Researcher: The target is an anti-sigma factor antagonist from Bacteroidota, possibly a single domain of it, and the binder is a nanobody.

Target sequence: MALVIKIKEVNNVVLIALNGNLDTNTAPDAETEINNLLDKGTKKIIINLENTKYVSSAGLRIFLATAKKMTAASGAVKLCCANDVVQEILDISGFSSILDVKPTEKEALEDI

Starting nanobody, numbered sequentially along the chain: EVQLVESGGGLVQAGGSLRLSCVASGIVEPAGLTAWYRQPPGNERDWVATINWSKAYLADSVKGRFTVSRDNAKNTLYLQMNSLEPEDTATYYCWDHDEPIWGQGTLVTVSS

Modelled complex:
Amino acid sequence: MALVIKIKEVNNVVLIALNGNLDTNTAPDAETEINNLLDKGTKKIIINLENTKYVSSAGLRIFLATAKKMTAASGAVKLCCANDVVQEILDISGFSSILDVKPTEKEALEDI
Amino acid sequence: EVQLVESGGGLVQAGGSLRLSCVASGIVEPAGLTAWYRQPPGNERDWVATINWSKAYLADSVKGRFTVSRDNAKNTLYLQMNSLEPEDTATYYCWDHDEPIWGQGTLVTVSS
């Protein structure tokens, strides 16, 4: 049930790690943190899913909303490091074709 | 207590049609991610179709023959299967991503 959100900045890129389950109970916390970053004018966000065990529909909607907001602000958001479960969710939902998903944090950093 | 109950399976001749239903009881998120999978005899469970929000995604093997839809007021997911082939013989399962939970399955047998 718990979600631990860790945020750090590397070369003007904000990295957000979502550790645990991103579900109906925890999605509001992630949304709040992401919106705070957007309110501060953050232009480059990488969402690191390395320790994300599961993503619900509520979590997927946050990823989509973030991507739309970042595009509208001429910024960018990428996802990275999804495990097999989360990657399948992204694939079967059609989100892997509309979101920028990278296998590693290094690859996400290289072209953001 | 969310339960998924599939129905509509049966024996049908090749070229025929069936409509499968999956009724969800309990609390369900509107427009959440739900899917159909199938397990052919002696094989692993394969993805067939997904619906999220209002967009549908279908596996290449069933595109043009199957459609997926959802009636949120009835908490019911549908799979319309047309131009059925013997290779479509399988137990069809619905899956609700947000719980997550599988239904018990409904058997579809397509005779030549």

What is the site like?

Modeller: It is mostly helical, with adjoining loops. One stretch of the target runs from Tyr54 through Ser57 to Leu60, Arg61 and Leu64, and another from Glu88 through Ile92 and Ser93 to Phe95. Every structure and binding outcome here is computed by a prediction model, with nothing measured.

Researcher: What does Asp98→Glu do in the nanobody's CDR3?

Modeller: Predicted affinity falls. Asp98 hydrogen-bonds to the target's Ser57, including its backbone, whereas the Glu variant has no reliable pose. The charge is unchanged, so the extra methylene probably carries the carboxylate past its partner.

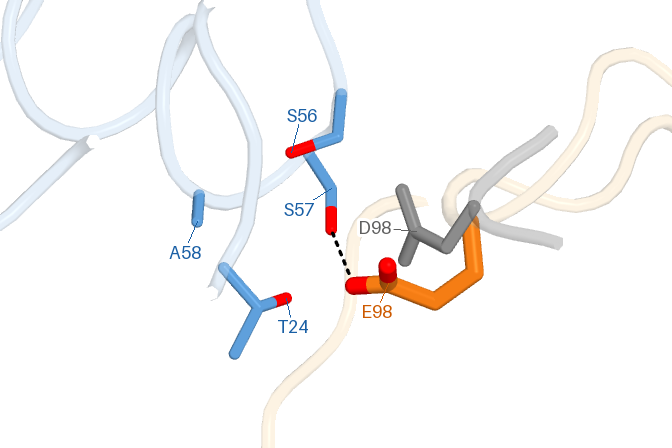
Asp98→Glu near the target's Ser56, Ser57 and Ala58, with the old side chain gray, the new one orange and target residues blue. These views use one predicted model apiece and draw its polar contacts as dashes; only those that persist from model to model count as bonds in the text.

Researcher: And Tyr57→Phe, in CDR2?

Modeller: Predicted affinity is about the same. Either ring rests against the target's Ser93 and Gly94, suggesting that the hydroxyl adds little. A salt bridge from binder Glu29 to target Arg61 also disappears, at no evident cost. The starting design remains the incumbent, the best so far.

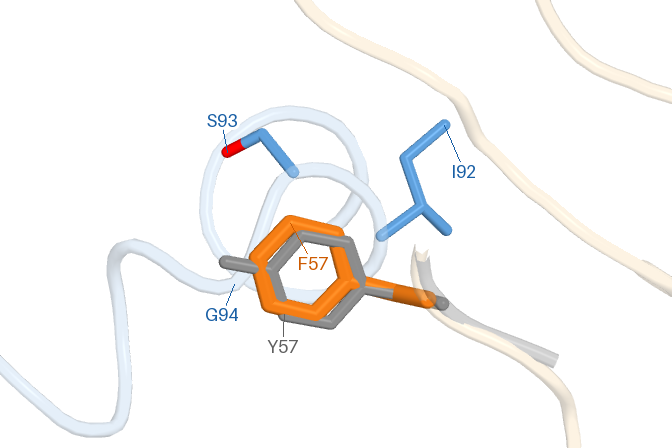
Tyr57→Phe beside the target's Ile92, Ser93 and Gly94.

Researcher: How about Leu33→Thr in CDR1?

Modeller: Predicted affinity decreases. Leu33 bonds through its backbone to the target's Ser57 and lies against target Ser93, linking the two stretches. With Thr, the docking is uncertain; this shorter, more polar side chain may leave that space poorly filled.

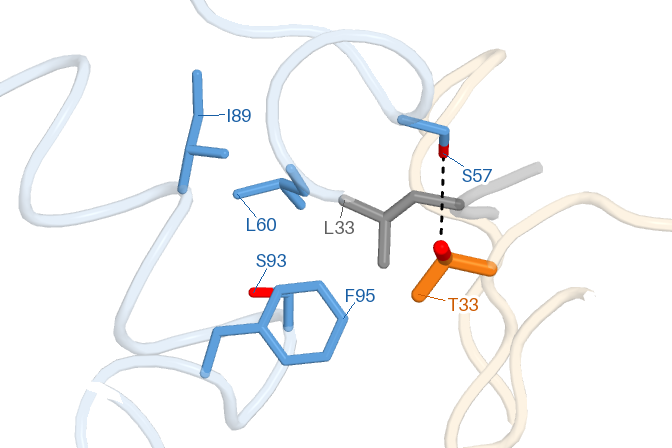
Leu33→Thr among the target's Ser57, Leu60, Ser93 and Phe95.

Researcher: What about Leu33→Tyr?

Modeller: That is a predicted loss too, with no dependable pose. A rigid ring may not fit where leucine meets the target's Ser57 and Ser93. With both a smaller and a larger residue faring worse, shape seems to matter here.

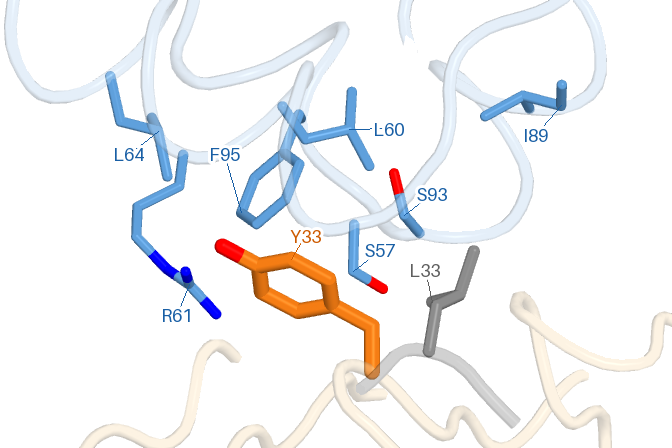
Leu33→Tyr near the target's Ser57, Leu60, Ile89 and Ser93.

Researcher: Suppose Pro30→Ala, Leu33→Ile and Asp98→Gly come together?

Modeller: Predicted affinity is lower, and the binder cannot be placed with confidence. Pro30 only grazes the target's Arg61, but Leu33 and Asp98 both hold target Ser57. Glycine removes the hydrogen-bonding carboxylate and isoleucine moves the branch toward the backbone. Either could hurt, though no single change can be blamed.

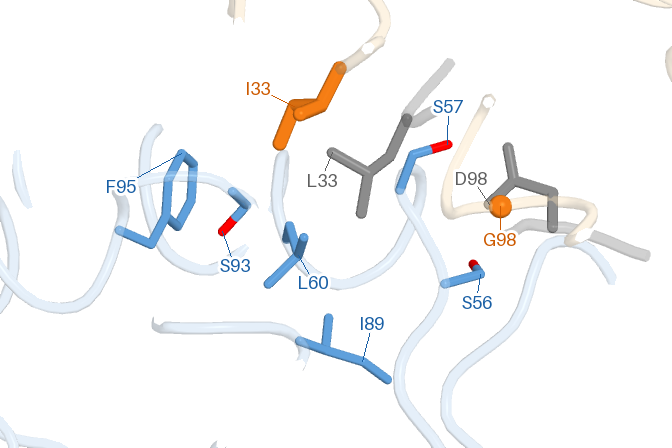
Leu33→Ile and Asp98→Gly around the target's Ser56, Ser57 and Ser93.

Researcher: What happens with Asn52→Phe in CDR2?

Modeller: Predicted affinity rises. Asn52 hydrogen-bonds to the backbone of the target's Ser93; Phe instead presses against target Ser57 and Leu60. Its neighbour in the binder, Trp53, loses contact with target Leu60 and Phe95. Covering this largely nonpolar patch from position 52 appears to be worth more than the hydrogen bond. This variant becomes the incumbent.

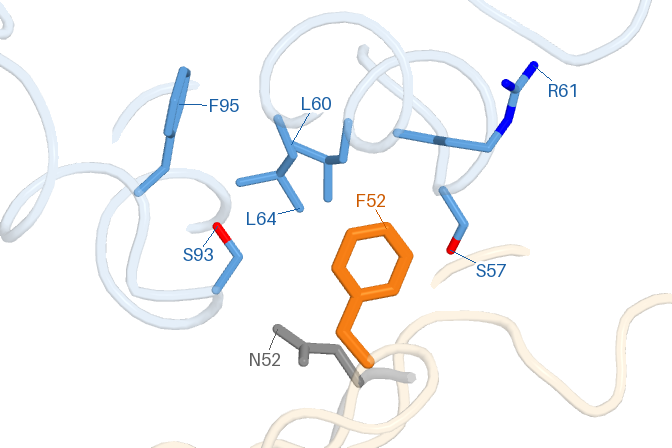
Asn52→Phe facing the target's Ser57, Leu60, Ser93 and Phe95.

Researcher: On that background, what do Thr50→Ile, Phe52→Val and Tyr57→Gln do together?

Modeller: Predicted affinity falls sharply, with no trustworthy pose. In the incumbent, Thr50 touches the target's Ile92 and bonds to its backbone, Phe52 covers target Leu60, and Tyr57 now bonds to the backbone of target Ser93. Ile lacks threonine's hydroxyl, Val has less reach than Phe, and Gln gives up the ring. Their shares of the loss cannot be separated.

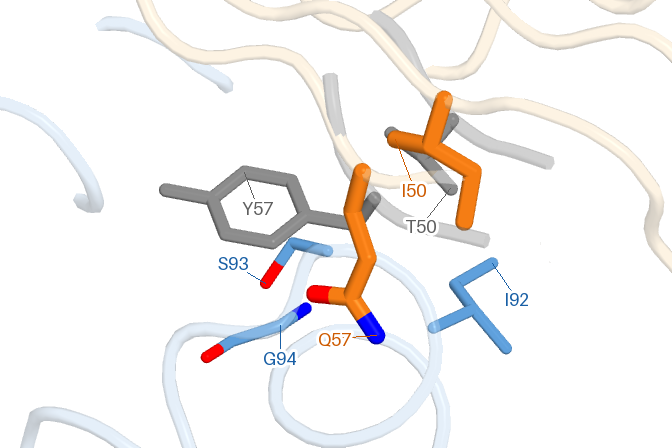
Tyr57→Gln and Thr50→Ile next to the target's Ile92, Ser93 and Gly94.

Researcher: And Tyr57→Leu alone?

Modeller: Predicted affinity increases, and Leu57 is carried forward. Tyrosine's hydrogen bond and its packing on the target's Ser93 and Gly94 give way to light contact with those residues and Ile92. The contacts do not explain the gain, though a smaller side chain might let the rest of the binder settle better.

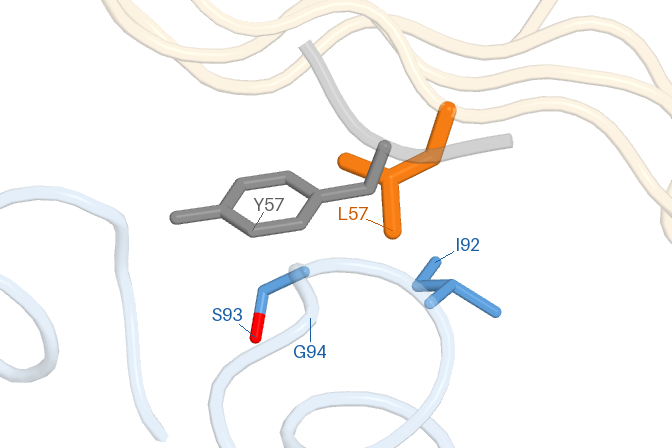
Tyr57→Leu alongside the target's Ile92, Ser93 and Gly94.

Researcher: What does His97→Phe do in CDR3?

Modeller: It brings a large predicted loss. His97 nestles against the target's Tyr54, Ser56 and Ile89, with hydrogen bonds to Tyr54 and the backbone of Val55. The Phe variant finds no convincing placement. Its ring is larger and cannot make those side-chain bonds, and this variant alone cannot say which matters.

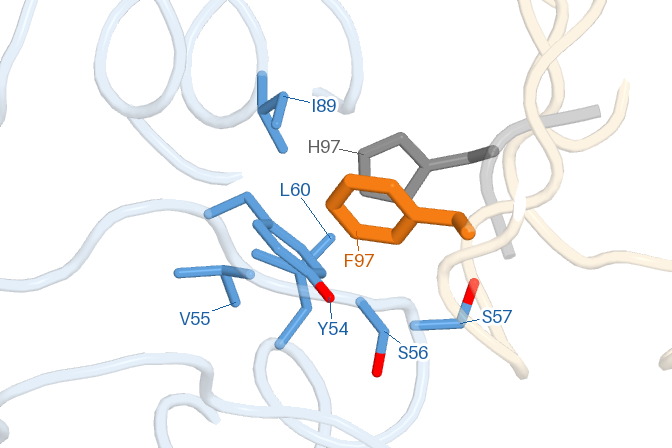
His97→Phe among the target's Tyr54, Val55, Ser56 and Ile89.

Researcher: How does Phe52→Leu compare?

Modeller: Predicted affinity hardly moves. Phe52 now lies against the target's Ser57, Leu60, Arg61 and Phe95, while Leu only brushes that patch. Binder Trp53 regains contact with target Phe95, which may compensate. The incumbent keeps Phe.

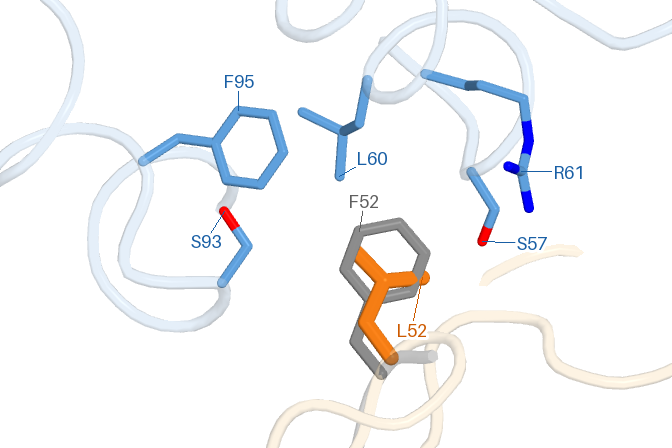
Phe52→Leu near the target's Ser57, Leu60, Arg61 and Phe95.

Researcher: What about Thr50→Ile, Phe52→Tyr and Asp98→His in one variant?

Modeller: Predicted affinity decreases steeply, and the pose is unresolved. The changes remove the groups that hydrogen-bond to the target's Ile92 and Ser57, and add a hydroxyl near the nonpolar patch at target Leu60. Thr50→Ile has now featured twice in large predicted losses, which makes it suspect without isolating it.

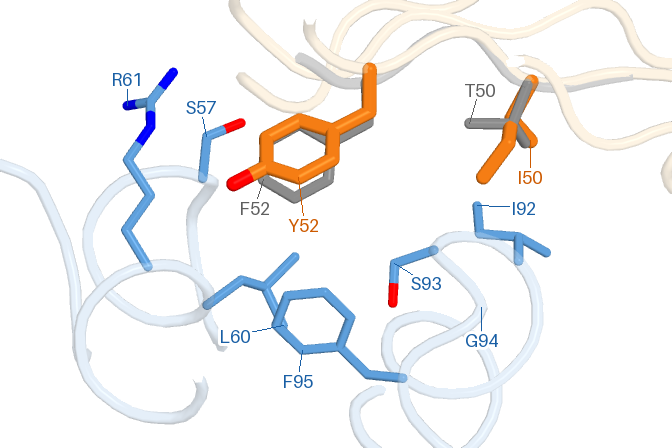
Phe52→Tyr and Thr50→Ile near the target's Leu60, Ile92 and Phe95, with the variant laid onto the earlier design's pose.

Researcher: And Trp53→Phe in CDR2?

Modeller: There is no real predicted change. Both side chains sit against the target's Arg61 and Leu64, so the smaller ring seems sufficient to cover this part of the helix. Trp53 stays.

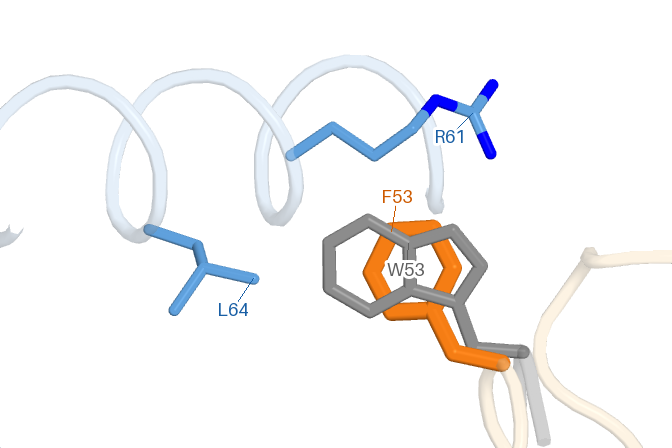
Trp53→Phe beside the target's Arg61 and Leu64.

Researcher: What does Leu57→Ile do?

Modeller: Predicted affinity holds level. Leu skims the target's Ile92, Ser93 and Gly94, whereas Ile settles against Gly94. Branching appears to matter little here, and Leu57 is retained.

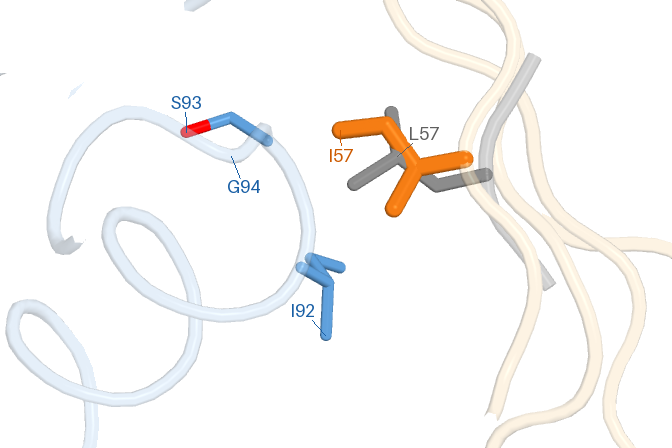
Leu57→Ile by the target's Ile92, Ser93 and Gly94.

Researcher: How does Phe52→Arg fare?

Modeller: Predicted affinity is lower. Arg bonds to the backbone of the target's Ser93 and touches Ser93 and Phe95, but gives up Ser57, Leu60 and Arg61. Elsewhere, binder Tyr37 gains contact with target Ile92, and binder His97 loses a hydrogen bond to target Tyr54. As with Asn, a polar bond seems a poor substitute for nonpolar cover, and a positive charge near target Arg61 may add to the cost.

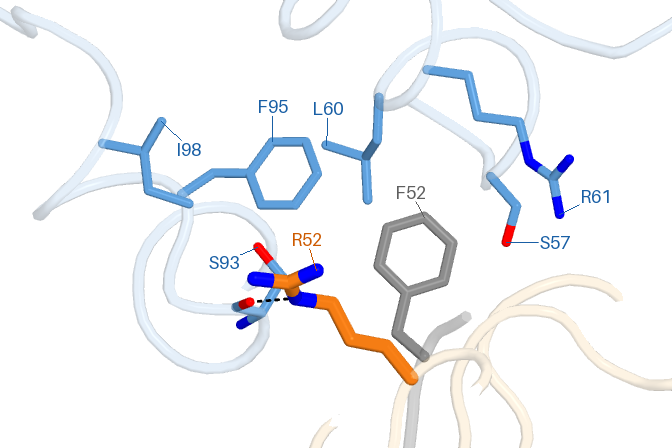
Phe52→Arg among the target's Leu60, Arg61, Ser93 and Phe95.

Researcher: What about His97→Leu?

Modeller: Predicted affinity is higher, making this the incumbent. Leu keeps the backbone hydrogen bond to the target's Tyr54 and the packing against Tyr54, Ser56 and Ile89, while binder Trp95 gains contact with target Ile92. Histidine's side-chain hydrogen bonds are gone, so they appear dispensable. That suggests Phe's problem is its bulk or shape, and that a flexible aliphatic side chain fits better.

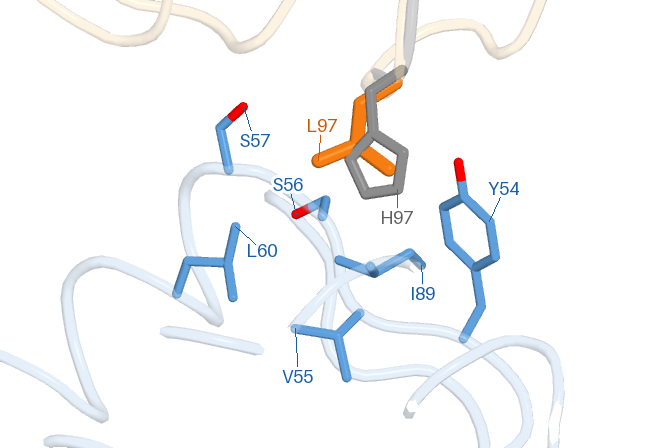
His97→Leu surrounded by the target's Tyr54, Val55, Ser56 and Ile89.

Researcher: And Val28→Leu in CDR1?

Modeller: Predicted affinity is essentially unchanged. Neither residue makes lasting contact with the target, so the extra carbon presumably has nothing to engage. Val28 remains.

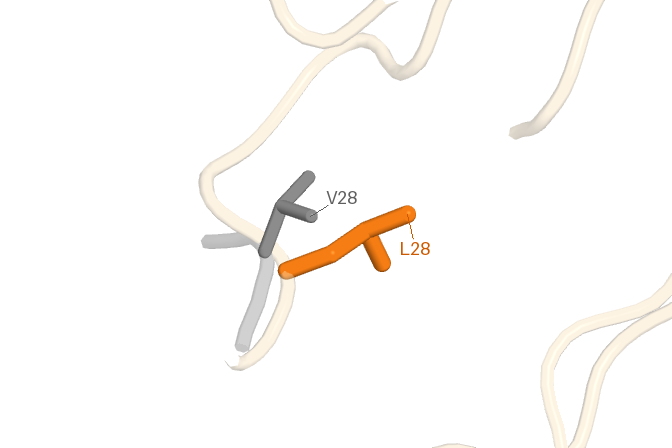
Val28→Leu, with no target residue close enough to be drawn.

Researcher: What comes of Ala31→Asp, Glu99→Tyr and Pro100→Asn together?

Modeller: A predicted gain, and all three are carried forward. In CDR1, Ala31's backbone hydrogen bond to the target's Arg61 gives way to a glancing contact from Asp. In CDR3, position 99 has no persistent target contact either way, while Asn100 packs against target Tyr54, which Pro merely grazes. That closer fit could help, as could a negative charge near Arg61, but no change can be credited individually.

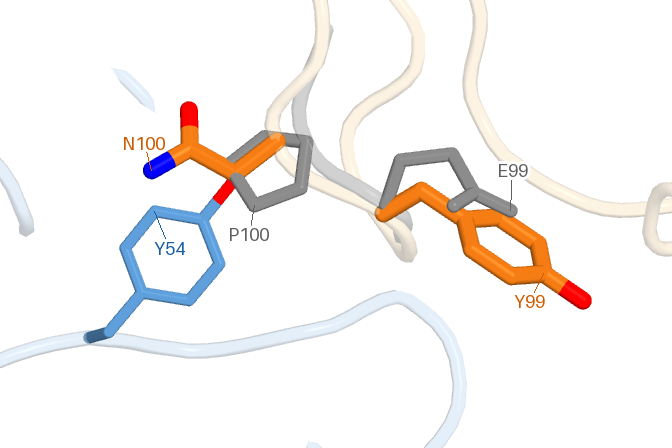
Pro100→Asn and Glu99→Tyr, shown with the target's Tyr54.

Researcher: What does Phe52→Leu do on this background?

Modeller: Again, predicted affinity is about level. Phe's packing on the target's Ser57, Leu60 and Phe95 becomes a lighter touch that also reaches Ser93, and binder Trp53 again picks up target Phe95. The two binder positions seem able to share this patch. Phe52 stays.

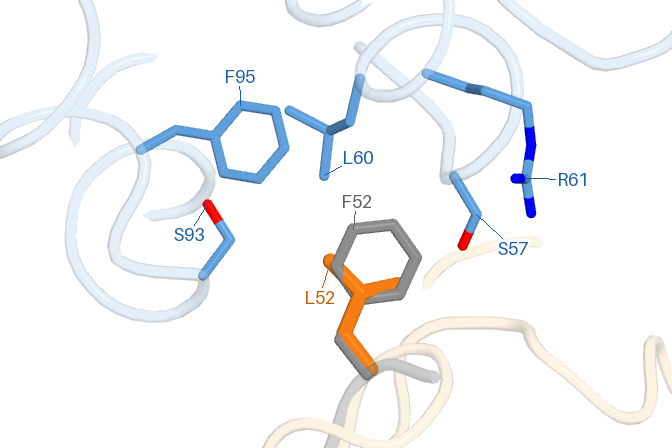
Phe52→Leu against the target's Ser57, Leu60, Ser93 and Phe95.

Researcher: And Leu33→Arg?

Modeller: Predicted affinity falls a long way. Leucine's backbone bond to the target's Ser57 and its packing on Ser93 both vanish, and Arg makes no stable contact. A new salt bridge from binder Asp31 to target Arg61, and new contact between binder Leu97 and target Ser57, do not make up for it. A long, charged side chain probably cannot occupy leucine's space, so the incumbent stands.

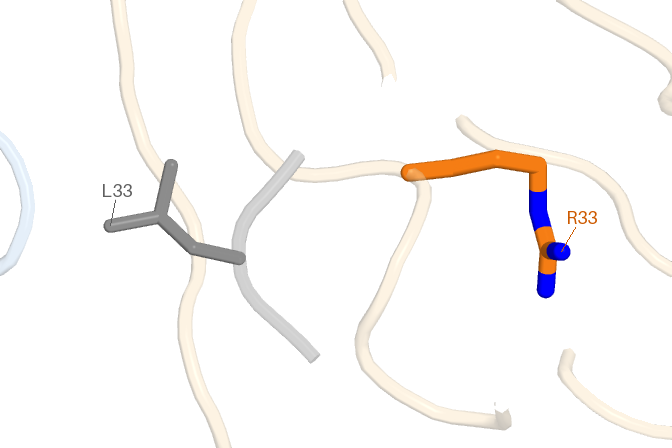
Leu33→Arg, with the old binder laid onto the new pose and no target residue close enough to be drawn.

Researcher: Which design is best overall?

Modeller: The one carrying Ala31→Asp, Asn52→Phe, Tyr57→Leu, His97→Leu, Glu99→Tyr and Pro100→Asn. Its predicted affinity is far higher than the starting design's, and its interface is modelled with confidence.

Final sequence: EVQLVESGGGLVQAGGSLRLSCVASGIVEPDGLTAWYRQPPGNERDWVATIFWSKALLADSVKGRFTVSRDNAKNTLYLQMNSLEPEDTATYYCWDLDYNIWGQGTLVTVSS

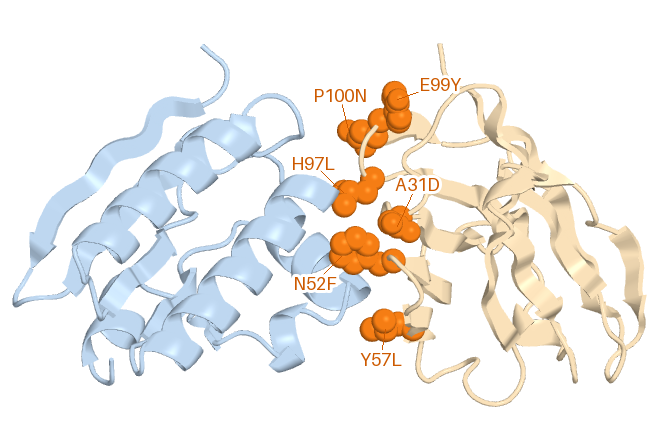
The whole final complex, with the target pale blue, the binder pale orange and side chains that differ from the start as orange spheres.

Researcher: So what does this target want from a binder?

Modeller: The predictions favor well-fitted nonpolar side chains alongside short polar anchors. Binder Leu33 and Asp98 hold the target's Ser57, and no variant replacing either does as well. Position 52 suits Phe or Leu over target Leu60 and Phe95, and position 53 takes Trp or Phe against target Arg61 and Leu64. Position 57 prefers Leu or Ile beside target Ser93 and Gly94. Position 97 favors Leu between target Tyr54 and Ile89, with binder Asn100 also on Tyr54, although its own contribution is unknown.

Binder Trp47, Thr50 and Trp95 gather around the target's Ile92, and binder Tyr37 hydrogen-bonds to target Glu88, though none is varied alone. The predictions argue against Thr, Tyr or Arg at binder position 33, Asn or Arg at 52, Phe at 97 and Glu at 98, and, less certainly, against giving up the hydroxyl of Thr50.